The target was a bacterial LytTR family transcriptional regulator, or possibly one domain of it.

Target sequence: MVKVDIKIDKDVLETTIIIVTNEIDDEVLKLQESIINLKPNLLSGFNGNRFEIIKEENIIRLYTSEGRVYIVTKDKEYVTRQTLQELENELNKNYFIRISRFDIINLDKIKSFDLSFVGTISVEMVNGDVLYVSRRKLKEVKSYLGI

Starting minibinder: EPSLAEIMNEADRRLFAAFIAALPDDAAYRANSERFLRESTNPEVVRRFRELVRKIDEFDRRDDEPQ

Here is the predicted structure of the unmutated complex.
Amino acid sequence: MVKVDIKIDKDVLETTIIIVTNEIDDEVLKLQESIINLKPNLLSGFNGNRFEIIKEENIIRLYTSEGRVYIVTKDKEYVTRQTLQELENELNKNYFIRISRFDIINLDKIKSFDLSFVGTISVEMVNGDVLYVSRRKLKEVKSYLGI
Amino acid sequence: EPSLAEIMNEADRRLFAAFIAALPDDAAYRANSERFLRESTNPEVVRRFRELVRKIDEFDRRDDEPQ
Repeated sequence: MVKVDIKIDKDVLETTIIIVTNEIDDEVLKLQESIINLKPNLLSGFNGNRFEIIKEENIIRLYTSEGRVYIVTKDKEYVTRQTLQELENELNKNYFIRISRFDIINLDKIKSFDLSFVGTISVEMVNGDVLYVSRRKLKEVKSYLGI
Repeated sequence: EPSLAEIMNEADRRLFAAFIAALPDDAAYRANSERFLRESTNPEVVRRFRELVRKIDEFDRRDDEPQ
């Protein structure tokens, strides 16, 4: 069981978490990783003329089409000035993976993954989008999925 | 219409499994594609396999294009 205390120190510039343990084991490392991932990552994009803040957890996929980069959520698409390469570098790699030159997907938003002969190498997202996986990315994608 | 899996015999299925395993490596992909087309004896299986390879090659070209 983890004991949690809160100390108020008016001289602190930023909230700090300290893990005090007698040894570093897998449970402590998992705890550290979970805490690091609590900070929300935010992106921004345009929906028409409106500038909007986008939570990473709401993103289904990011894609490029006709020289523009789009961010897809359940209800909206946004346009961003960032490239897919910049987004790939910035996004949380525990959840986002580049599957081709065209697409980055959120692993938590996959509905199904299909290697069938008929459907090609594809993934269906929770919003119904069906996307192709580059042959050259298959090894990395399978590793992420544990298949 | 029956699926490709339903019309493949045991030899075709072995060839197809090798093809699937080879997908990430360009040389192995090409070699196993050519082997399947050479060794499968069912014309409809060959036709559908050739179409599959054509679709993969088309996506590879677009995916490999520099910006």

All structures here were computed, and each outcome is a prediction of how binding would change, not a measurement.

The first trial, P24L, ranked far lower than the starting design, which remained the parent, the best design so far. The binder's P24 sat in the loop after helix 1 and only grazed target R135 and L138. With leucine there, the binder could not be placed reliably. So little contact was at stake that proline's rigidity may have mattered more, perhaps by positioning the binder's neighbouring L23 and D26.

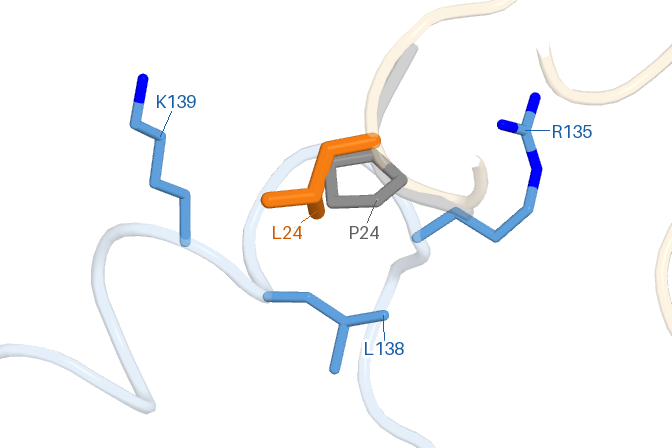
P24L laid onto the parent's pose, with the old side chain gray, the new one orange and target R135, L138 and K139 blue. Here and below, any dashes link polar atoms that lie close in one sampled model; some don't hold up in repeat predictions, and the text doesn't count them.

With L23R, predicted affinity was lower, and the substitution was dropped. In binder helix 1, L23 had rested against target I121, R135 and L138, and its backbone hydrogen-bonded to R135. The variant had no dependable binding mode, but a positive charge probably suited neither the hydrophobic surface nor the arginine beside it.

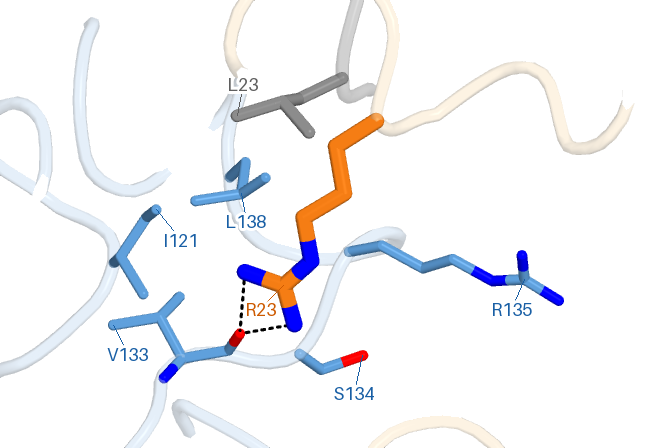
L23R with target I121, V133, S134, R135 and L138.

The modelled interface deteriorated sharply with F16N+D25E+Y29S, leaving the binder's position uncertain. In the parent, F16 of helix 1 met target F117, Y29 of helix 2 lay against target R135, and the loop residue D25 just brushed that arginine. Trading both aromatic rings for small polar groups plausibly removed useful packing, though no single substitution could be blamed.

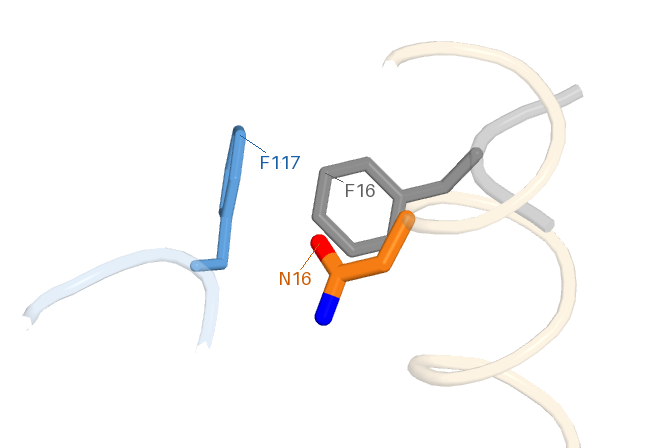
F16N laid onto the parent's pose beside target F117.

D63E was expected to enhance affinity and became the parent. In binder helix 3, the aspartate had touched target S100 and hydrogen-bonded to S134 and the R101 backbone. Glutamate kept those bonds and exchanged the S100 contact for packing against R101 and F102. It also bonded to R101 through its own backbone and formed a salt bridge with target R136.

The extra methylene apparently let the carboxylate reach a charged partner without giving up its polar ones. That seemed to outweigh the losses elsewhere in the binder: the I56 contact with R135, the D60 salt bridge to R136 and the R62 backbone bond to R101.

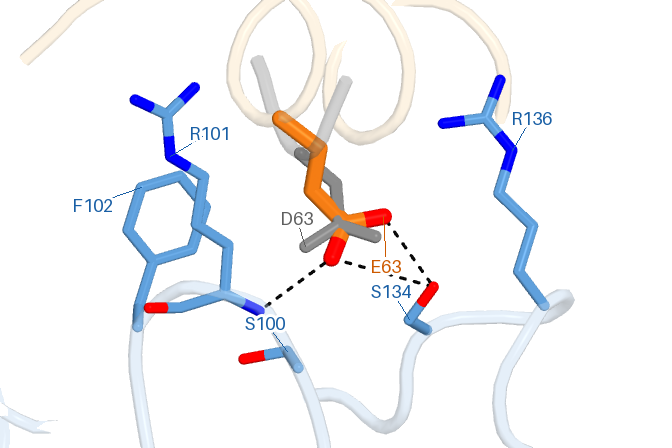
D63E with target S100, R101, F102, S134 and R136.

A5L left predicted affinity about the same and was not kept. A5, in the binder's N-terminal loop, had no consistent contact with the target, whereas leucine reached target F117. The pairing was chemically reasonable, but a contact made from a possibly mobile end of the chain may have been worth little.

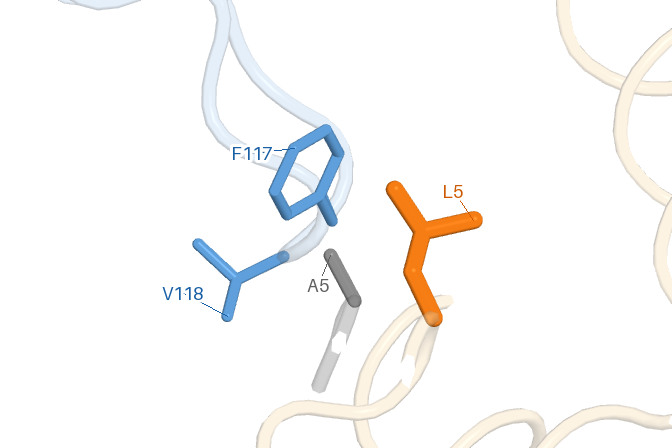
A5L with target F117 and V118.

E63I ranked far below the parent and gave no trustworthy model of the complex. Isoleucine could offer neither the glutamate's side-chain hydrogen bonds to target S134 and the R101 backbone nor its salt bridge to R136. The result suggested that this site needed polar bonding, and that hydrophobic bulk near target F102 was no replacement.

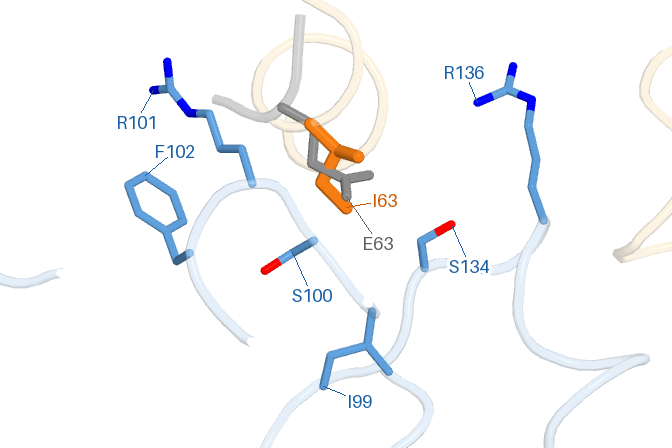
E63I with target S100, R101, F102, S134 and R136.

Predicted affinity fell with A5W+R62L+E63D. In the binder, W5 reached target F117, which alanine had not, and L62 in helix 3 kept the arginine's contact with target F102 while adding a backbone bond to R101. D63 returned to its original contacts, giving up the R136 salt bridge and the packing against R101 and F102. Since aspartate had already ranked below glutamate, that reversion was the likeliest cause, although the other substitutions may have contributed.

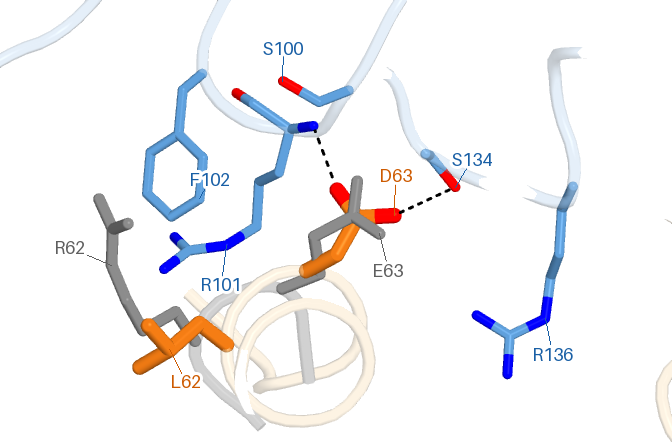
E63D and R62L with target S100, R101, F102, S134 and R136.

L52P ranked about level with the parent, which was retained. In binder helix 3, L52 had only skimmed target F117 and G119. Proline settled against target V118, while binder I56 gained contact with R135 and D60 with R136. Proline usually strains a helix, so these gains may have offset a structural cost.

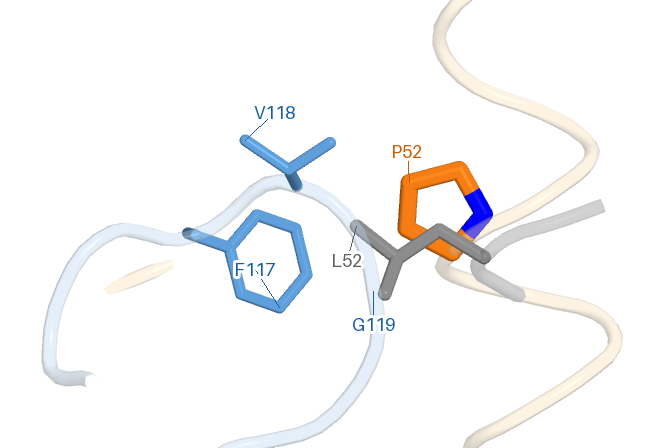
L52P with target F117, V118 and G119.

P24V+R62F+E63D was expected to reduce affinity greatly, and the binder's placement became unreliable. The substitutions removed the loop proline near target R135 and R136, put a ring where R62 had met target F102, and shortened the acid that reached R136. Replacing P24 and having aspartate at 63 had each been unfavorable before, so the trial said little about F62 itself.

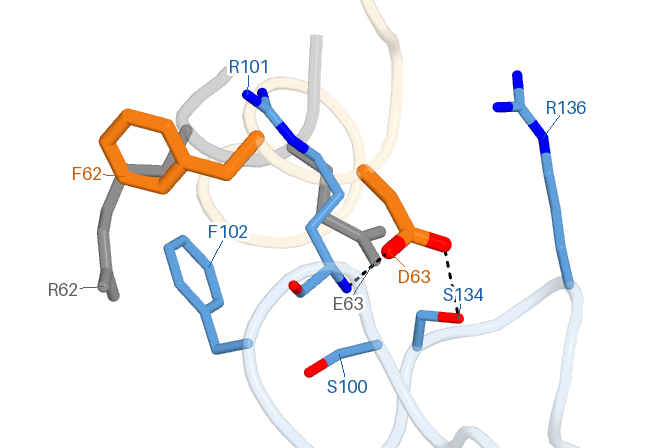
E63D and R62F with target S100, R101, F102, S134 and R136.

The modelled interface improved with L4M+L52E+P66E, and all three substitutions were carried forward. In the binder's N-terminal loop, M4 reached target F117, where leucine had made no lasting contact. E52 lay against target F117 and V118, apparently using its aliphatic stem, as neither offers a side-chain charge. At the end of helix 3, E66 leaned on target R101 and F102, whereas proline had scarcely reached R101.

Binder helix 1 also gained contacts, F16 and F19 with target V118 and L23 with G119, although the backbones of binder E63 and E65 lost their bonds to R101. Broader packing at both ends of the site was a plausible explanation, but the credit could not be divided.

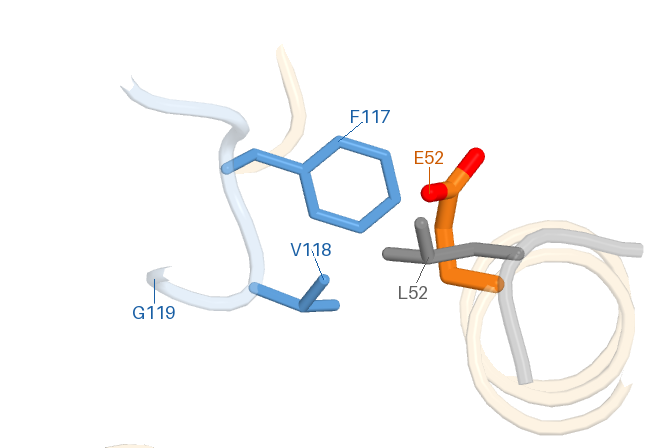
L52E with target F117, V118 and G119.

F19L+E63Y+D64E ranked much lower, with no convincing bound arrangement. The binder's F19 had covered target V118, and both E63 and D64 in helix 3 had formed salt bridges with target R136. Tyrosine put a large, uncharged ring in place of the carboxylate at 63, which made it the main suspect given the isoleucine result. The two more conservative substitutions could not be judged separately.

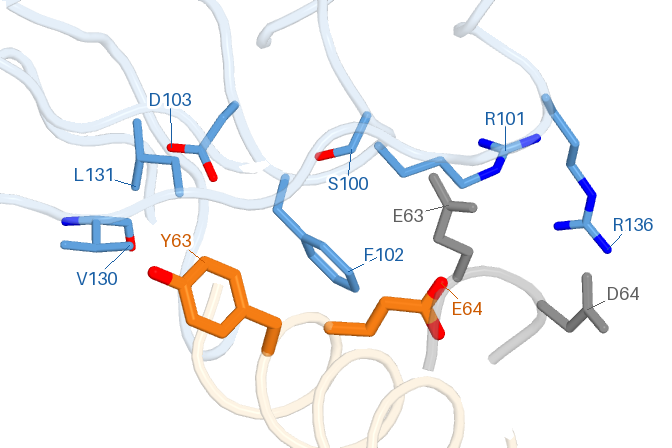
E63Y and D64E laid onto the parent's pose, with target S100, R101, F102 and R136.

For E52A, predicted affinity was lower than the parent's. Glutamate had rested on target F117 and V118, but alanine only brushed V118 and G119. Binder F16 and F19 also lost V118, and I56 lost target T120. This isolated an advantage of glutamate over alanine, perhaps because a methyl group was too small to help seat this target loop between binder helices 1 and 3. It did not establish that the charge mattered.

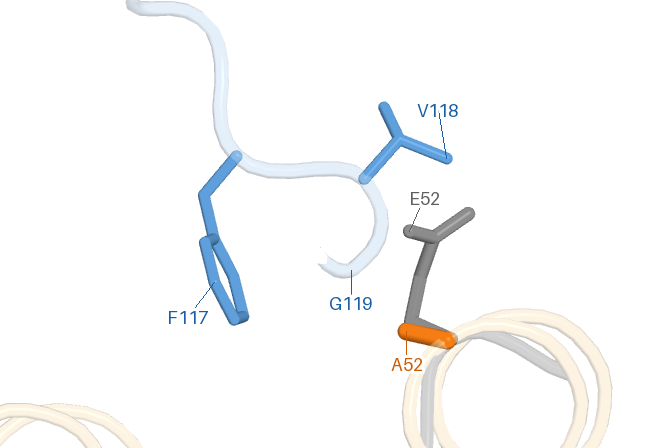
E52A with target F117, V118 and G119.

P24E was expected to reduce affinity and was set aside. Proline had made only glancing contact with target R135 and R136, while glutamate lay against R136 and K139 and hydrogen-bonded to the K139 backbone. However, binder L23 lost target G119 and R135, and I56 lost T120. An acid looked well matched to this basic patch, yet its new contacts apparently did not repay the disturbed packing. As with leucine, the result fitted a role for proline in shaping the loop.

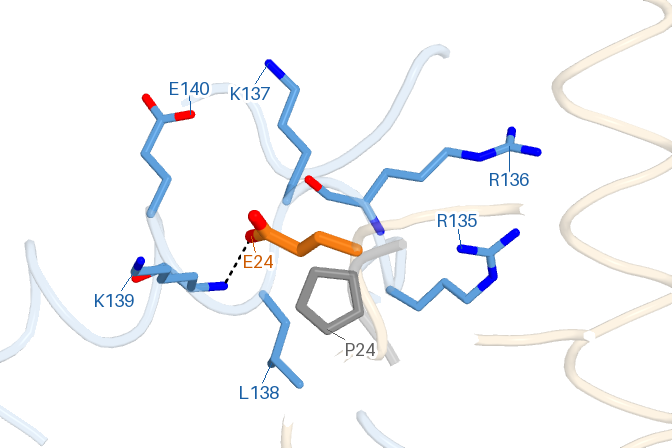
P24E with target R135, R136, L138 and K139.

With D26S+F59E+R62I, the modelled interface deteriorated greatly. In binder helix 2, D26 had formed salt bridges with target R135 and R136, and serine managed only a hydrogen bond to R135. In helix 3, F59 had nestled among target S100, F102, Y132 and S134, where glutamate found no stable contact. I62 still met F102, as arginine had.

The binder's E63 regained its backbone bond to R101, but L23 lost R135, E63 lost F102 and E66 lost R101. Removing the salt bridges and the aromatic packing probably drove the decline, in unknown proportions.

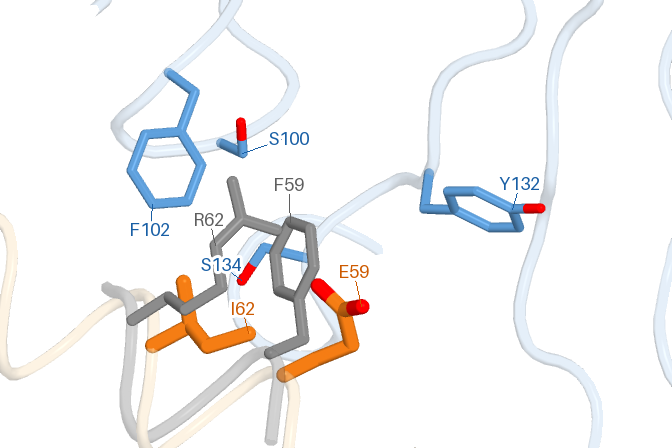
F59E and R62I with target S100, F102, Y132 and S134.

F16I ranked higher and became the parent. Phenylalanine had touched both target F117 and V118, while isoleucine kept only F117. Further along the binder, however, I20 gained contact with target G119 and P24 with K139. The smaller, still hydrophobic side chain may have let helix 1 settle more favorably, so that its neighbours gained more than it gave up.

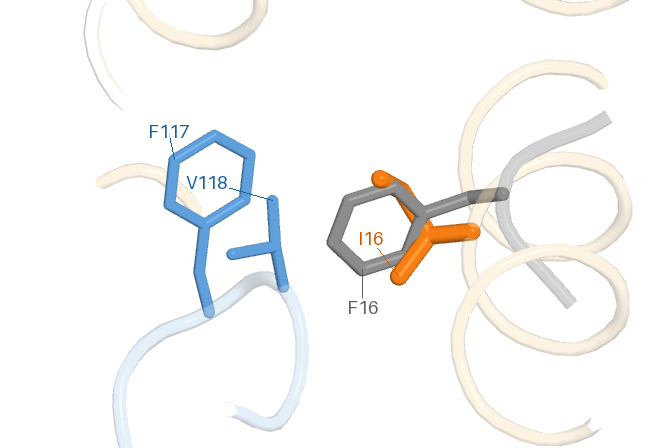
F16I with target F117 and V118.

Predicted affinity was far lower with D60R, and the parent stood. In binder helix 3, D60 had lain against target R135 and formed a salt bridge with it. No reliable complex emerged for the variant, but reversing the charge would have removed that attraction and probably introduced repulsion from target R135 and R136.

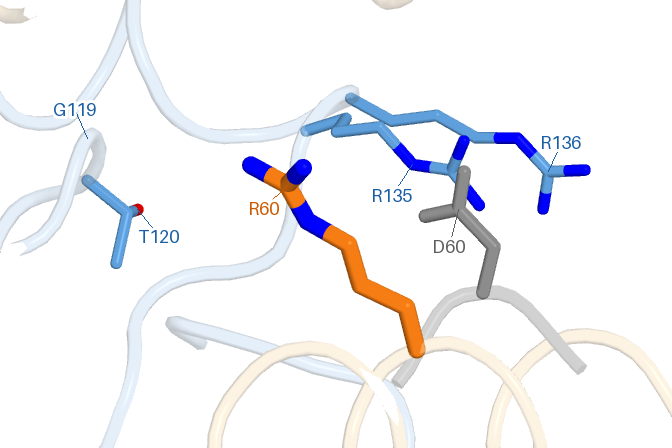
D60R with target G119, T120, R135 and R136.

The best design overall was therefore the F16I variant, carrying L4M+F16I+L52E+D63E+P66E relative to the start. It ranked far higher than the starting design, and its interface was predicted with confidence.

Final sequence: EPSMAEIMNEADRRLIAAFIAALPDDAAYRANSERFLRESTNPEVVRRFREEVRKIDEFDRREDEEQ

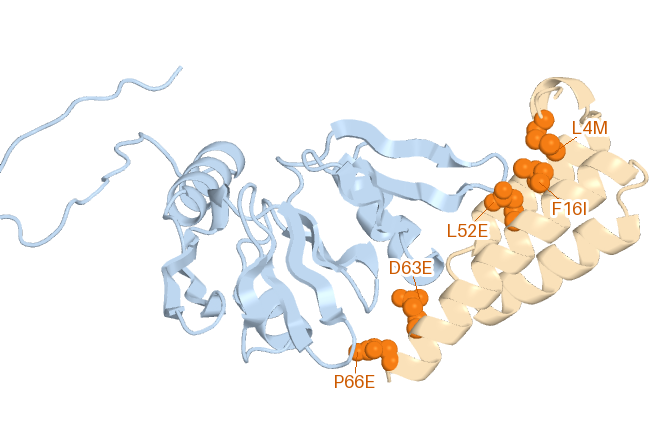
The final complex, with the target pale blue, the binder pale orange and the side chains that differ from the start as orange spheres.

The predictions favored a binder that met target R135 and R136 with acids, supplied by D26, D60, E63 and D64. Position 63 had the clearest preference: glutamate, long enough to reach R136 while bonding to S134 and the R101 backbone. Around these charges, the favored designs kept hydrophobic L23 against target R135 and L138, Y29 and I56 along R135, and aromatic F59 beside target F102 and Y132. The evidence for D26, Y29, F59 and D64 came only from combined substitutions, and I56 was never varied.

At target F117, V118 and G119, the models favored well-fitted packing from binder I16, F19, I20 and E52, with isoleucine preferred to phenylalanine at 16 and glutamate to alanine at 52. M4 and E66 extended the contact surface, though their separate value was unknown. The predictions argued against arginine at 23 or 60, isoleucine or aspartate in place of E63, and replacing P24, even with a residue that made more contacts of its own.